# An antibody Fv against a Pedobacter GntR family protein

The binder covers a patch of helices and adjoining loops on a regulatory GntR family protein from Pedobacter, where hydrophobic side chains lie among polar and charged ones.

Target sequence: MNNLDNEIESKREPELPIYRKLALSLATDIKAGMYKIGALIPSIGESSKLHGLSIPTIAAAYDLLKKHGIIGLNVSNRYAVKSKNLERFLAEELKMTRQARSQSK

Starting Fv: VH: EVQLVESGGGLVQPGGSLRLSCAASGFTYGIRNVHWVRQSPGKGLEWVARIFGNLDLIRYADSVKGRFTISADTSKNTAYLQMNSLRAEDTAIYYCSRLDPRLGGGLAYWGQGTLVTVSS VL: DIQMTQSPILLSASVGDRVTITCRASQDIDSYLAWYQQRTNGSPRLLIYSASNLASGVPSRFSGSRSGTDFTLTISSLQPEDEADYYCQQHYDYPLTFGAGTKVEIK

Modelled complex:
Amino acid sequence: MNNLDNEIESKREPELPIYRKLALSLATDIKAGMYKIGALIPSIGESSKLHGLSIPTIAAAYDLLKKHGIIGLNVSNRYAVKSKNLERFLAEELKMTRQARSQSK
Amino acid sequence: EVQLVESGGGLVQPGGSLRLSCAASGFTYGIRNVHWVRQSPGKGLEWVARIFGNLDLIRYADSVKGRFTISADTSKNTAYLQMNSLRAEDTAIYYCSRLDPRLGGGLAYWGQGTLVTVSS
Amino acid sequence: DIQMTQSPILLSASVGDRVTITCRASQDIDSYLAWYQQRTNGSPRLLIYSASNLASGVPSRFSGSRSGTDFTLTISSLQPEDEADYYCQQHYDYPLTFGAGTKVEIK
Repeated sequence: MNNLDNEIESKREPELPIYRKLALSLATDIKAGMYKIGALIPSIGESSKLHGLSIPTIAAAYDLLKKHGIIGLNVSNRYAVKSKNLERFLAEELKMTRQARSQSK
Repeated sequence: EVQLVESGGGLVQPGGSLRLSCAASGFTYGIRNVHWVRQSPGKGLEWVARIFGNLDLIRYADSVKGRFTISADTSKNTAYLQMNSLRAEDTAIYYCSRLDPRLGGGLAYWGQGTLVTVSS
Repeated sequence: DIQMTQSPILLSASVGDRVTITCRASQDIDSYLAWYQQRTNGSPRLLIYSASNLASGVPSRFSGSRSGTDFTLTISSLQPEDEADYYCQQHYDYPLTFGAGTKVEIK
């Protein structure tokens, strides 16, 4: 299957808000081992520059991960990986993605 | 072993099209921020396009907007650059590169490059 | 667009010499600057990220520094394998831009 053609044809496909997709992407990278528990992730400012996304969008993604216990602020006021609720978060976000795509029909 | 491999380069006439592929292997995580960068004797290194694959967040250099389309297939760990309406000034070695957010936005991984020649 | 002005264009030096390459940004880019090495027939290789941090596997003779919008790559004792082209690159804002490069030759 050619996903390139599928992406081109479905650019306006209903999907999760950008901040949820960013949170899911970061959580997936944490699960895959990009970051260990206690490791620093990029600051909100750094992530804004890296991804070309607004500060509020990054902050919303980080807040979502924080609410699920995946990341938190350390003693130096930097975000670090906690990773205690990762599988539940990933399952919920993938379910929401499938539901959004199904409803667009 | 982490590896990026470009393919799809070749000789094409002005106005023609080519599709480049960038296959990633050896990463423990999927495709994220992928960049295309080209290099020519006259212009040196020139950034072309970027995609954050899972988010479809795309940026293009002005010189290629409307002619090139970047995309990604996360199930195949492959990014693509569809190049249409090619011009002589598009002649270059095309590299794909992957950003590693742990390295301050530096382009940490590079493929070997694929040559695109646009000539009558 | 942010211009990156790199100098010198060509640098010829002997093994053991201290080599300095300069890159100036046309505006403030904080420390969002990387340095790359490219050997003949090779791909670019990340040497320095965030202006001054060595990438993994890069010899300690390489260092980077920042003073305002001026950035410097230094090789403290040039080795034969350091013969290459060197590029700076900013990632403060799109479009991403590179310096024109410095060719380092061994005398």

Numbering runs sequentially along each chain. Residues marked heavy or light are the binder's, and all others are the target's. The structures and every effect on binding described here are computed predictions, with no laboratory measurement behind them. Each candidate is built on and compared with the reference, the best design so far.

## Candidate 1

The edits are heavy Tyr29 to Arg and heavy Arg102 to Ser. The tyrosine lies against Asp29 and Met34, while the arginine rests on Met34 and Tyr35 and hydrogen-bonds to the Met34 backbone.

Predicted affinity is much lower. Heavy Arg29 still reaches Met34, but heavy Ser102 loses hold of the target, probably because it is too short.

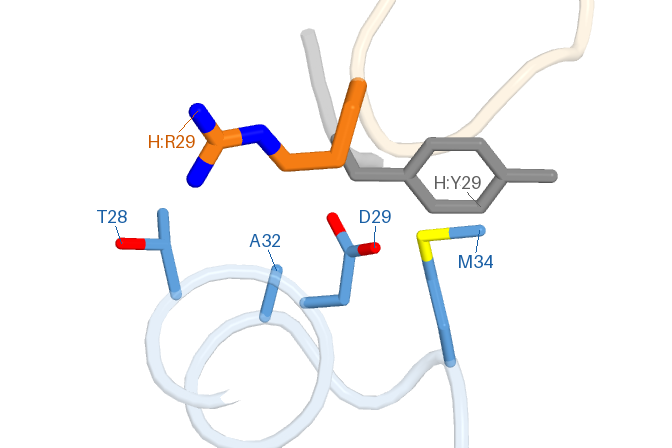
Heavy Tyr29 to Arg near Asp29 and Met34, with the old side chain gray, the new one orange and target residues blue. In every panel, a dashed line is a polar contact in that particular model; only those that persist from model to model count as bonds in the text.

## Candidate 2

Heavy Arg32 to Lys changes a residue that bonds to Ser25 and forms a salt bridge with Asp29. Light Tyr92 to Asp replaces a ring lying against Lys49.

The prediction is essentially unchanged. Heavy Lys32 keeps both partners, and light Asp92 gains a salt bridge and a backbone hydrogen bond to Lys49, apparently an even trade.

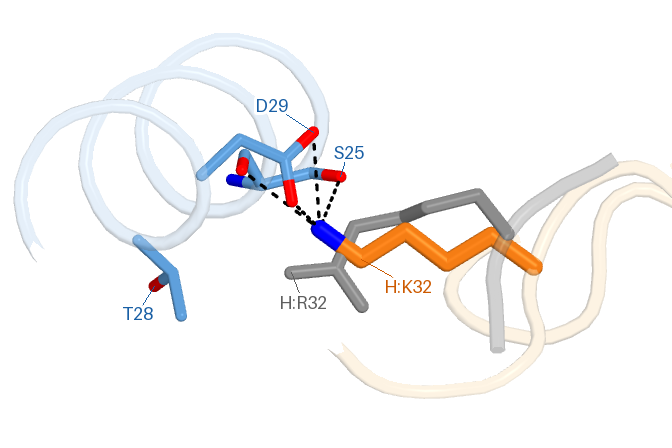
Heavy Arg32 to Lys beside Ser25, Thr28 and Asp29.

## Candidate 3

Heavy Arg32 to Ser, heavy Asn33 to Asp and heavy Leu57 to Ile alter the partners of Ser25 and Asp29, of His51, and of Leu53, respectively.

This candidate underperforms in silico. Heavy Ile57 still meets Leu53, but heavy Ser32 and heavy Asp33 make no lasting contact, so the lost polar bonds are the likely cost.

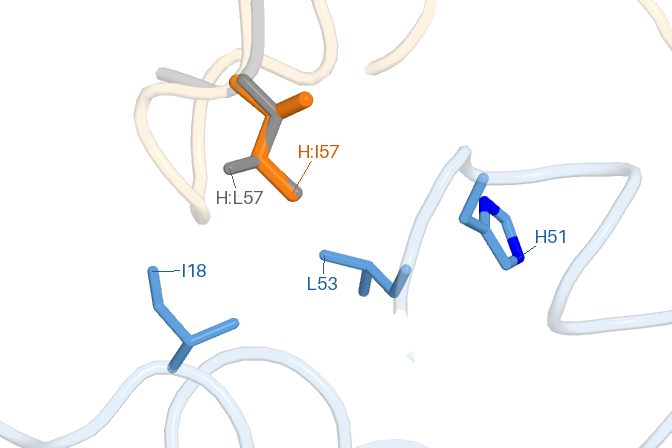
Heavy Leu57 to Ile near Ile18, His51 and Leu53.

## Candidate 4

Heavy Tyr29 to Phe removes the hydroxyl from the ring beside Asp29 and Met34. Heavy Ile58 to Pro changes a residue that stays off the target.

Predicted affinity holds level. Heavy Phe29 keeps those neighbours and adds Ala32, suggesting the hydroxyl is dispensable. Heavy Leu57 and heavy Leu99 lose their contacts, while light Tyr94 picks up Gly52.

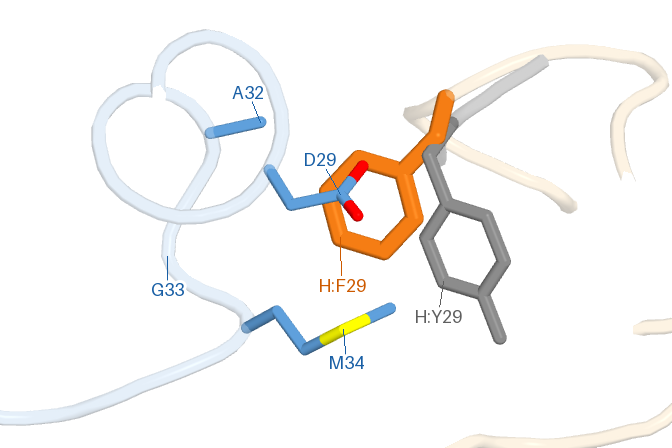
Heavy Tyr29 to Phe with Asp29, Ala32 and Met34.

## Candidate 5

Aromatics replace arginines in heavy Arg32 to Phe, at the Asp29 salt bridge, and heavy Arg50 to Trp, at a hydrogen bond to the His51 backbone.

The predicted effect is negative. Heavy Trp50 settles against His51, but heavy Phe32 finds no partner. New contacts from heavy Gly30 and heavy Ile31 seem not to make up for the missing charge pair.

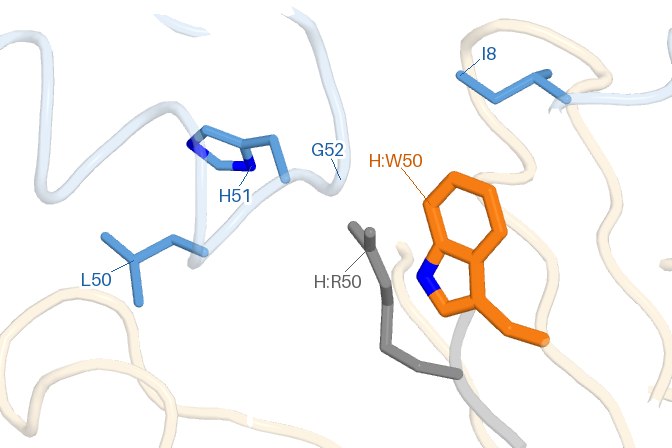
Heavy Arg50 to Trp near Leu50, His51 and Gly52.

## Candidate 6

Heavy Arg50 to Gln shortens the side chain bonded to the His51 backbone, and light Tyr92 to Phe trims the ring on Lys49.

The pair comes out even in the prediction. Light Phe92 stays on Lys49, and heavy Gln50 only grazes Leu50. Heavy Arg59 takes over the bond to His51, which may make heavy Arg50 expendable.

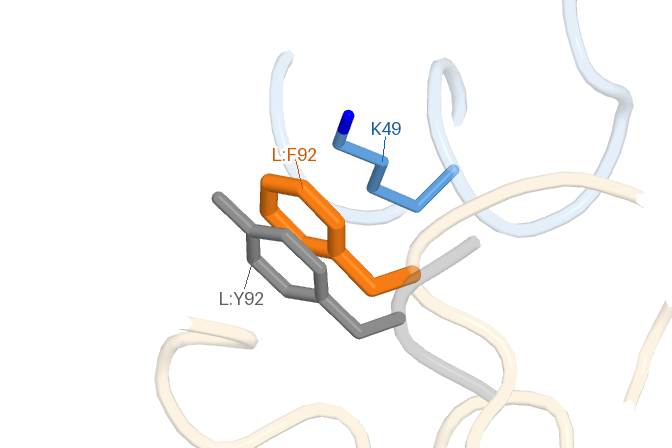
Light Tyr92 to Phe beside Lys49.

## Candidate 7

The edits are heavy Leu57 to Pro, at the Leu53 contact, and heavy Gly104 to Ala, which only brushes Leu50.

Together they are expected to hurt badly. The complex cannot be modelled with confidence, so there are no contacts to interpret. Both edits restrict the backbone and might distort their loops.

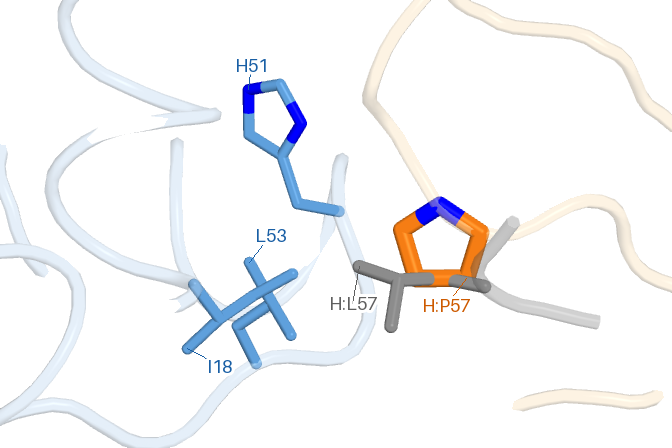
Heavy Leu57 to Pro near Ile18, His51 and Leu53.

## Candidate 8

Heavy Phe52 to His changes the ring against Leu22 and His51, and light Tyr32 to Arg changes one against Lys49.

Predicted affinity barely moves, although the binder shifts. Heavy His52 makes only glancing contact, while light Arg32 stays on Lys49 and forms a salt bridge with Glu46. The gain may offset the loss.

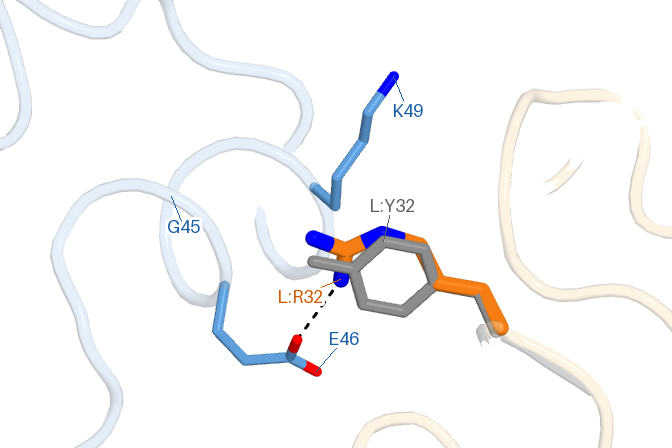
Light Tyr32 to Arg with Gly45, Glu46 and Lys49.

## Candidate 9

This candidate combines heavy Tyr29 to Asn, heavy Asn54 to Arg and heavy Leu99 to Met. The old residues respectively cover Asp29 and Met34, skim Lys21 and Ser25, and rest on Leu50.

It comes out behind in the prediction. Heavy Asn29 bonds to Asp29 but leaves Met34, heavy Arg54 leans on Ser25, and heavy Met99 keeps Leu50. The binder shifts, and uncovering hydrophobic Met34 is one plausible cost.

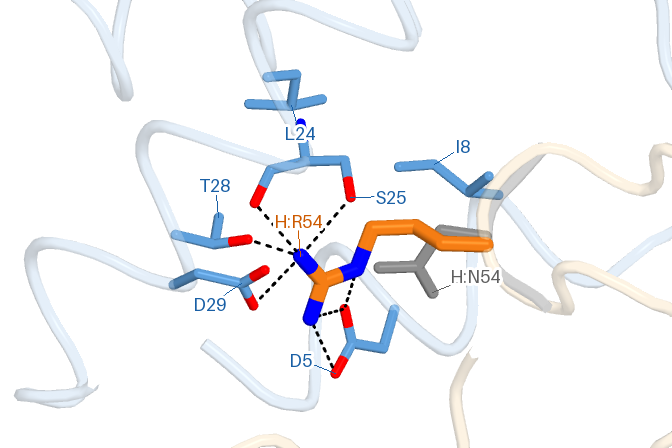
Heavy Asn54 to Arg near Ser25, Thr28 and Asp29.

## Candidate 10

Heavy Tyr29 to Phe, heavy Leu99 to Val and light Tyr92 to Ser shrink the side chains at Asp29 and Met34, at Leu50, and at Lys49.

The predicted effect is neutral. Met34 and Leu50 keep hydrophobic partners. Light Ser92 bonds to Lys49 through its backbone and light Asp93 adds a salt bridge, perhaps compensating for the missing ring.

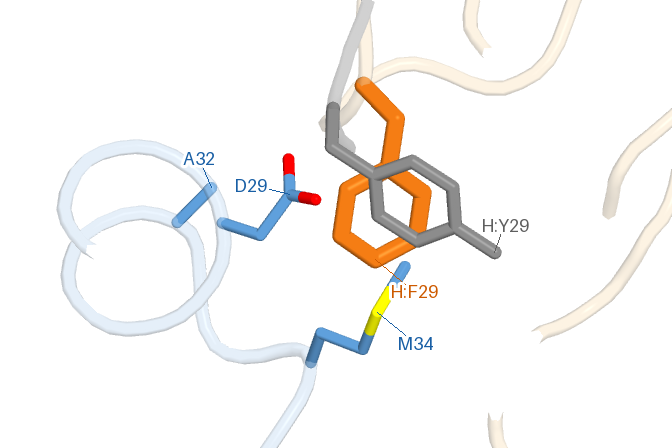
Heavy Tyr29 to Phe beside Asp29, Ala32 and Met34.

## Candidate 11

Heavy Arg32 to Lys returns at Ser25 and Asp29, now with heavy Asp56 to Gly, at a position without stable target contact.

Predicted affinity is higher, and this becomes the reference. Heavy Lys32 keeps the salt bridge but not the Ser25 bond, heavy Gly56 grazes Ile8 and Ser10, and heavy Tyr29 adds Ala32 and Gly33. Glycine may relax its loop, though neither edit is tested alone.

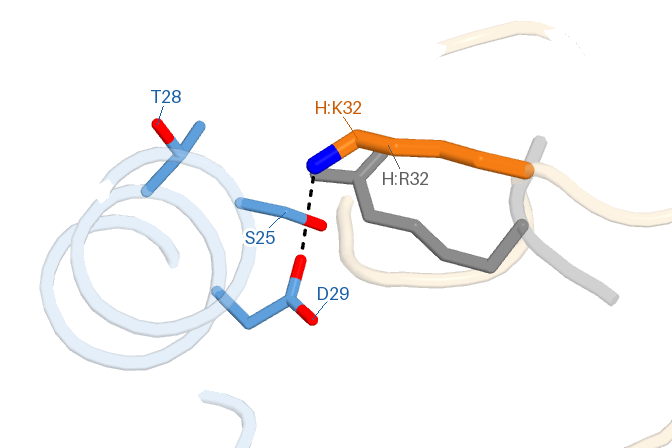
Heavy Arg32 to Lys with Ser25, Thr28 and Asp29.

## Candidate 12

The edits are heavy Thr28 to Pro, heavy Arg50 to Thr and light Tyr92 to Asp. In the reference, the threonine brushes Ala32, the arginine binds Glu7 and the His51 backbone, and the tyrosine holds Lys49.

The combination outperforms in silico and is carried forward. Neither new heavy residue engages the target, but the binder shifts, light Asp92 forms a salt bridge with Lys49, and light Tyr94 reaches Gly52. The same aspartate brought no predicted gain in candidate 2, so its benefit, if any, seems to depend on context.

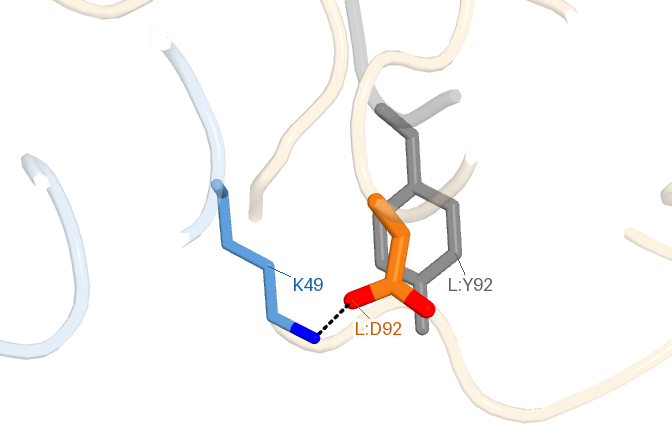
Light Tyr92 to Asp beside Lys49.

## Candidate 13

Heavy Gly53 to Pro changes a residue clear of the target. Heavy Asn54 to Glu and light His91 to Asn change residues that skim Lys21 and Ser25, and Lys49, respectively.

The predicted effect is positive, making this the new reference. The binder shifts again, heavy Glu54 hydrogen-bonds to Ser25, and heavy Lys32 gains bonds to Thr28 and the Ser25 backbone. Light Asn91 remains peripheral. The richer polar network probably helps, with heavy Pro53 perhaps steadying the loop.

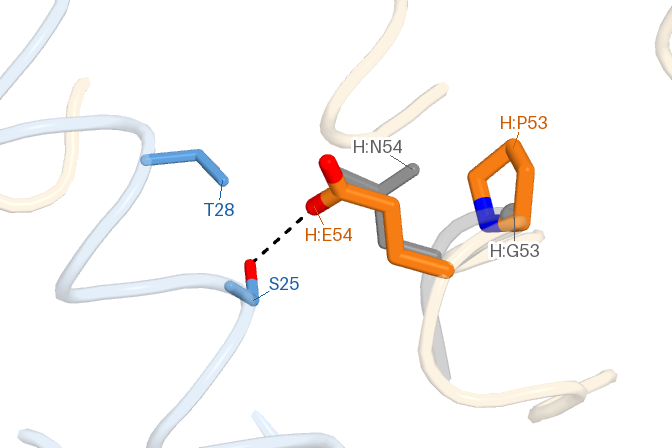
Heavy Asn54 to Glu and heavy Gly53 to Pro near Ser25 and Thr28.

## Candidate 14

Heavy Leu55 to Met alters the contact with Lys21, Leu22 and His51, heavy Leu57 to Thr that with Leu53, and light Tyr32 to Trp that with Glu46 and Lys49.

The set falls far behind in the prediction. Heavy Met55 trades Lys21 for Ile18, and light Trp32 keeps its partners. Heavy Thr57 scarcely reaches Leu53, and heavy Arg59 releases His51 and Gly52, suggesting that this edge of the interface loosens.

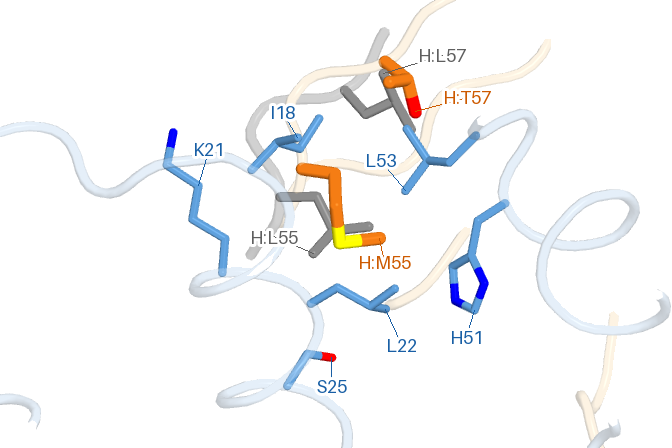
Heavy Leu55 to Met and heavy Leu57 to Thr near Ile18, Leu22, His51 and Leu53.

## Candidate 15

The edits are heavy Phe52 to Tyr, heavy Leu57 to Met and heavy Arg59 to Asn. The ring sits on Leu50 and His51, the leucine on Leu53, and the arginine bonds to the His51 and Gly52 backbone.

Predicted affinity drops sharply. Heavy Tyr52 bonds to the Leu50 backbone and heavy Met57 keeps Leu53, but heavy Asn59 and light Tyr94 both disengage. Losing their backbone bonds is the likeliest cause.

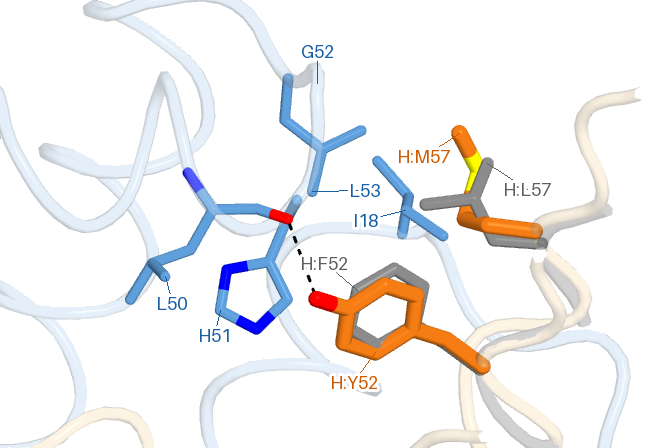
Heavy Leu57 to Met and heavy Phe52 to Tyr near Leu50, His51 and Leu53.

## Candidate 16

Heavy Leu99 to Ile, heavy Arg102 to Trp and light Asp92 to Phe change the partners of Leu50, of Met34 and Tyr35, and of Lys49.

This candidate underperforms by a wide margin in silico. Heavy Ile99 keeps Leu50, and heavy Trp102 spreads over Tyr35, Leu40, Ile41 and Pro42 but abandons Met34. The Lys49 salt bridge and the heavy Lys32 hydrogen bonds also vanish. Extra hydrophobic contact apparently cannot replace them.

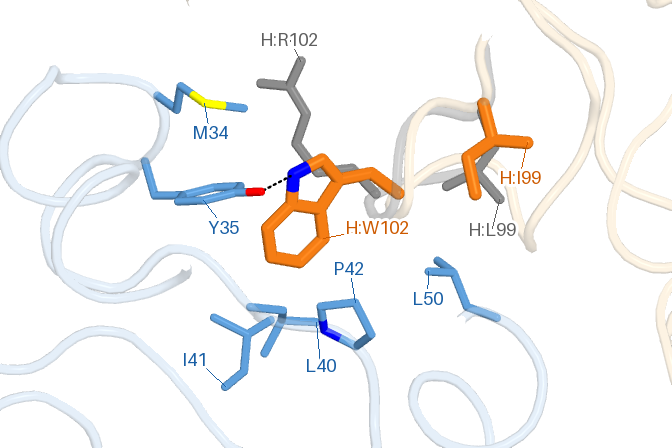
Heavy Arg102 to Trp and heavy Leu99 to Ile near Met34, Tyr35, Pro42 and Leu50.

## Candidate 17

Heavy Glu54 to Thr changes a residue bonded to Ser25. Heavy Pro101 to Val and heavy Arg102 to Met replace neighbours on Met34, the latter also touching Tyr35.

These edits are expected to hurt greatly. Heavy Val101 moves to Pro42 and Leu50, heavy Met102 keeps only Tyr35, and both heavy Thr54 and heavy Lys32 lose their bonds to Ser25. Weakening the Met34 and Ser25 sites together probably explains the drop.

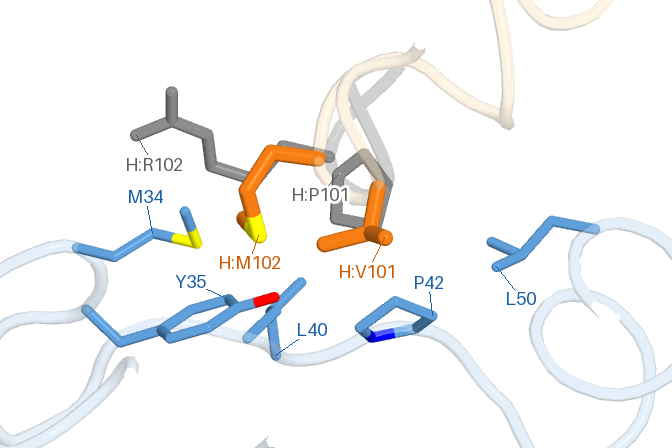
Heavy Pro101 to Val and heavy Arg102 to Met near Met34, Tyr35, Pro42 and Leu50.

## What the target wants

The best design is candidate 13, with predicted affinity far above the start and a confidently modelled interface. It carries the edits of candidates 11, 12 and 13.

Final Fv: VH: EVQLVESGGGLVQPGGSLRLSCAASGFPYGIKNVHWVRQSPGKGLEWVATIFPELGLIRYADSVKGRFTISADTSKNTAYLQMNSLRAEDTAIYYCSRLDPRLGGGLAYWGQGTLVTVSS VL: DIQMTQSPILLSASVGDRVTITCRASQDIDSYLAWYQQRTNGSPRLLIYSASNLASGVPSRFSGSRSGTDFTLTISSLQPEDEADYYCQQNDDYPLTFGAGTKVEIK

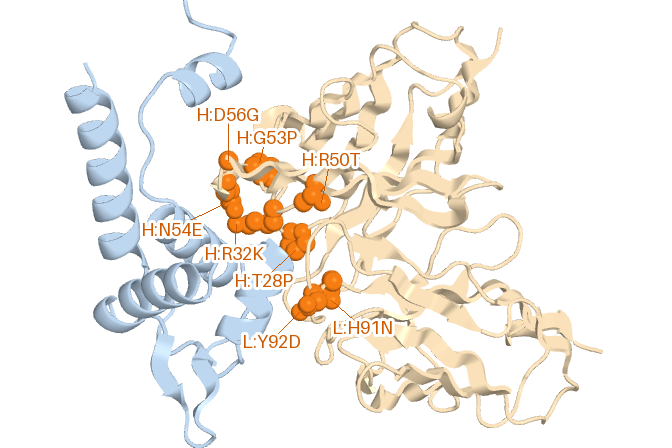
The final complex, with the target pale blue, the binder pale orange and side chains that differ from the start as orange spheres.

Because edits always came in groups, individual roles are inferred. The predictions favor a positive charge at heavy 32 facing Asp29, with heavy Glu54 bonding to Ser25. They favor long arginines that reach target backbone, heavy Arg102 at Met34 and heavy Arg59 at His51 and Gly52. They also favor hydrophobic cover: an aromatic at heavy 29 and heavy Pro101 on Met34, an aliphatic at heavy 99 on Leu50, heavy Leu55 on Leu22, and heavy Leu57 on Leu53. Lys49 accepts varied partners at light 92, with aspartate in the best design, and heavy 50 needs no arginine.

The predictions argue against removing the charge at heavy 32, replacing heavy Arg59, Arg102 or Leu57, and trading well-placed hydrogen bonds for hydrophobic bulk.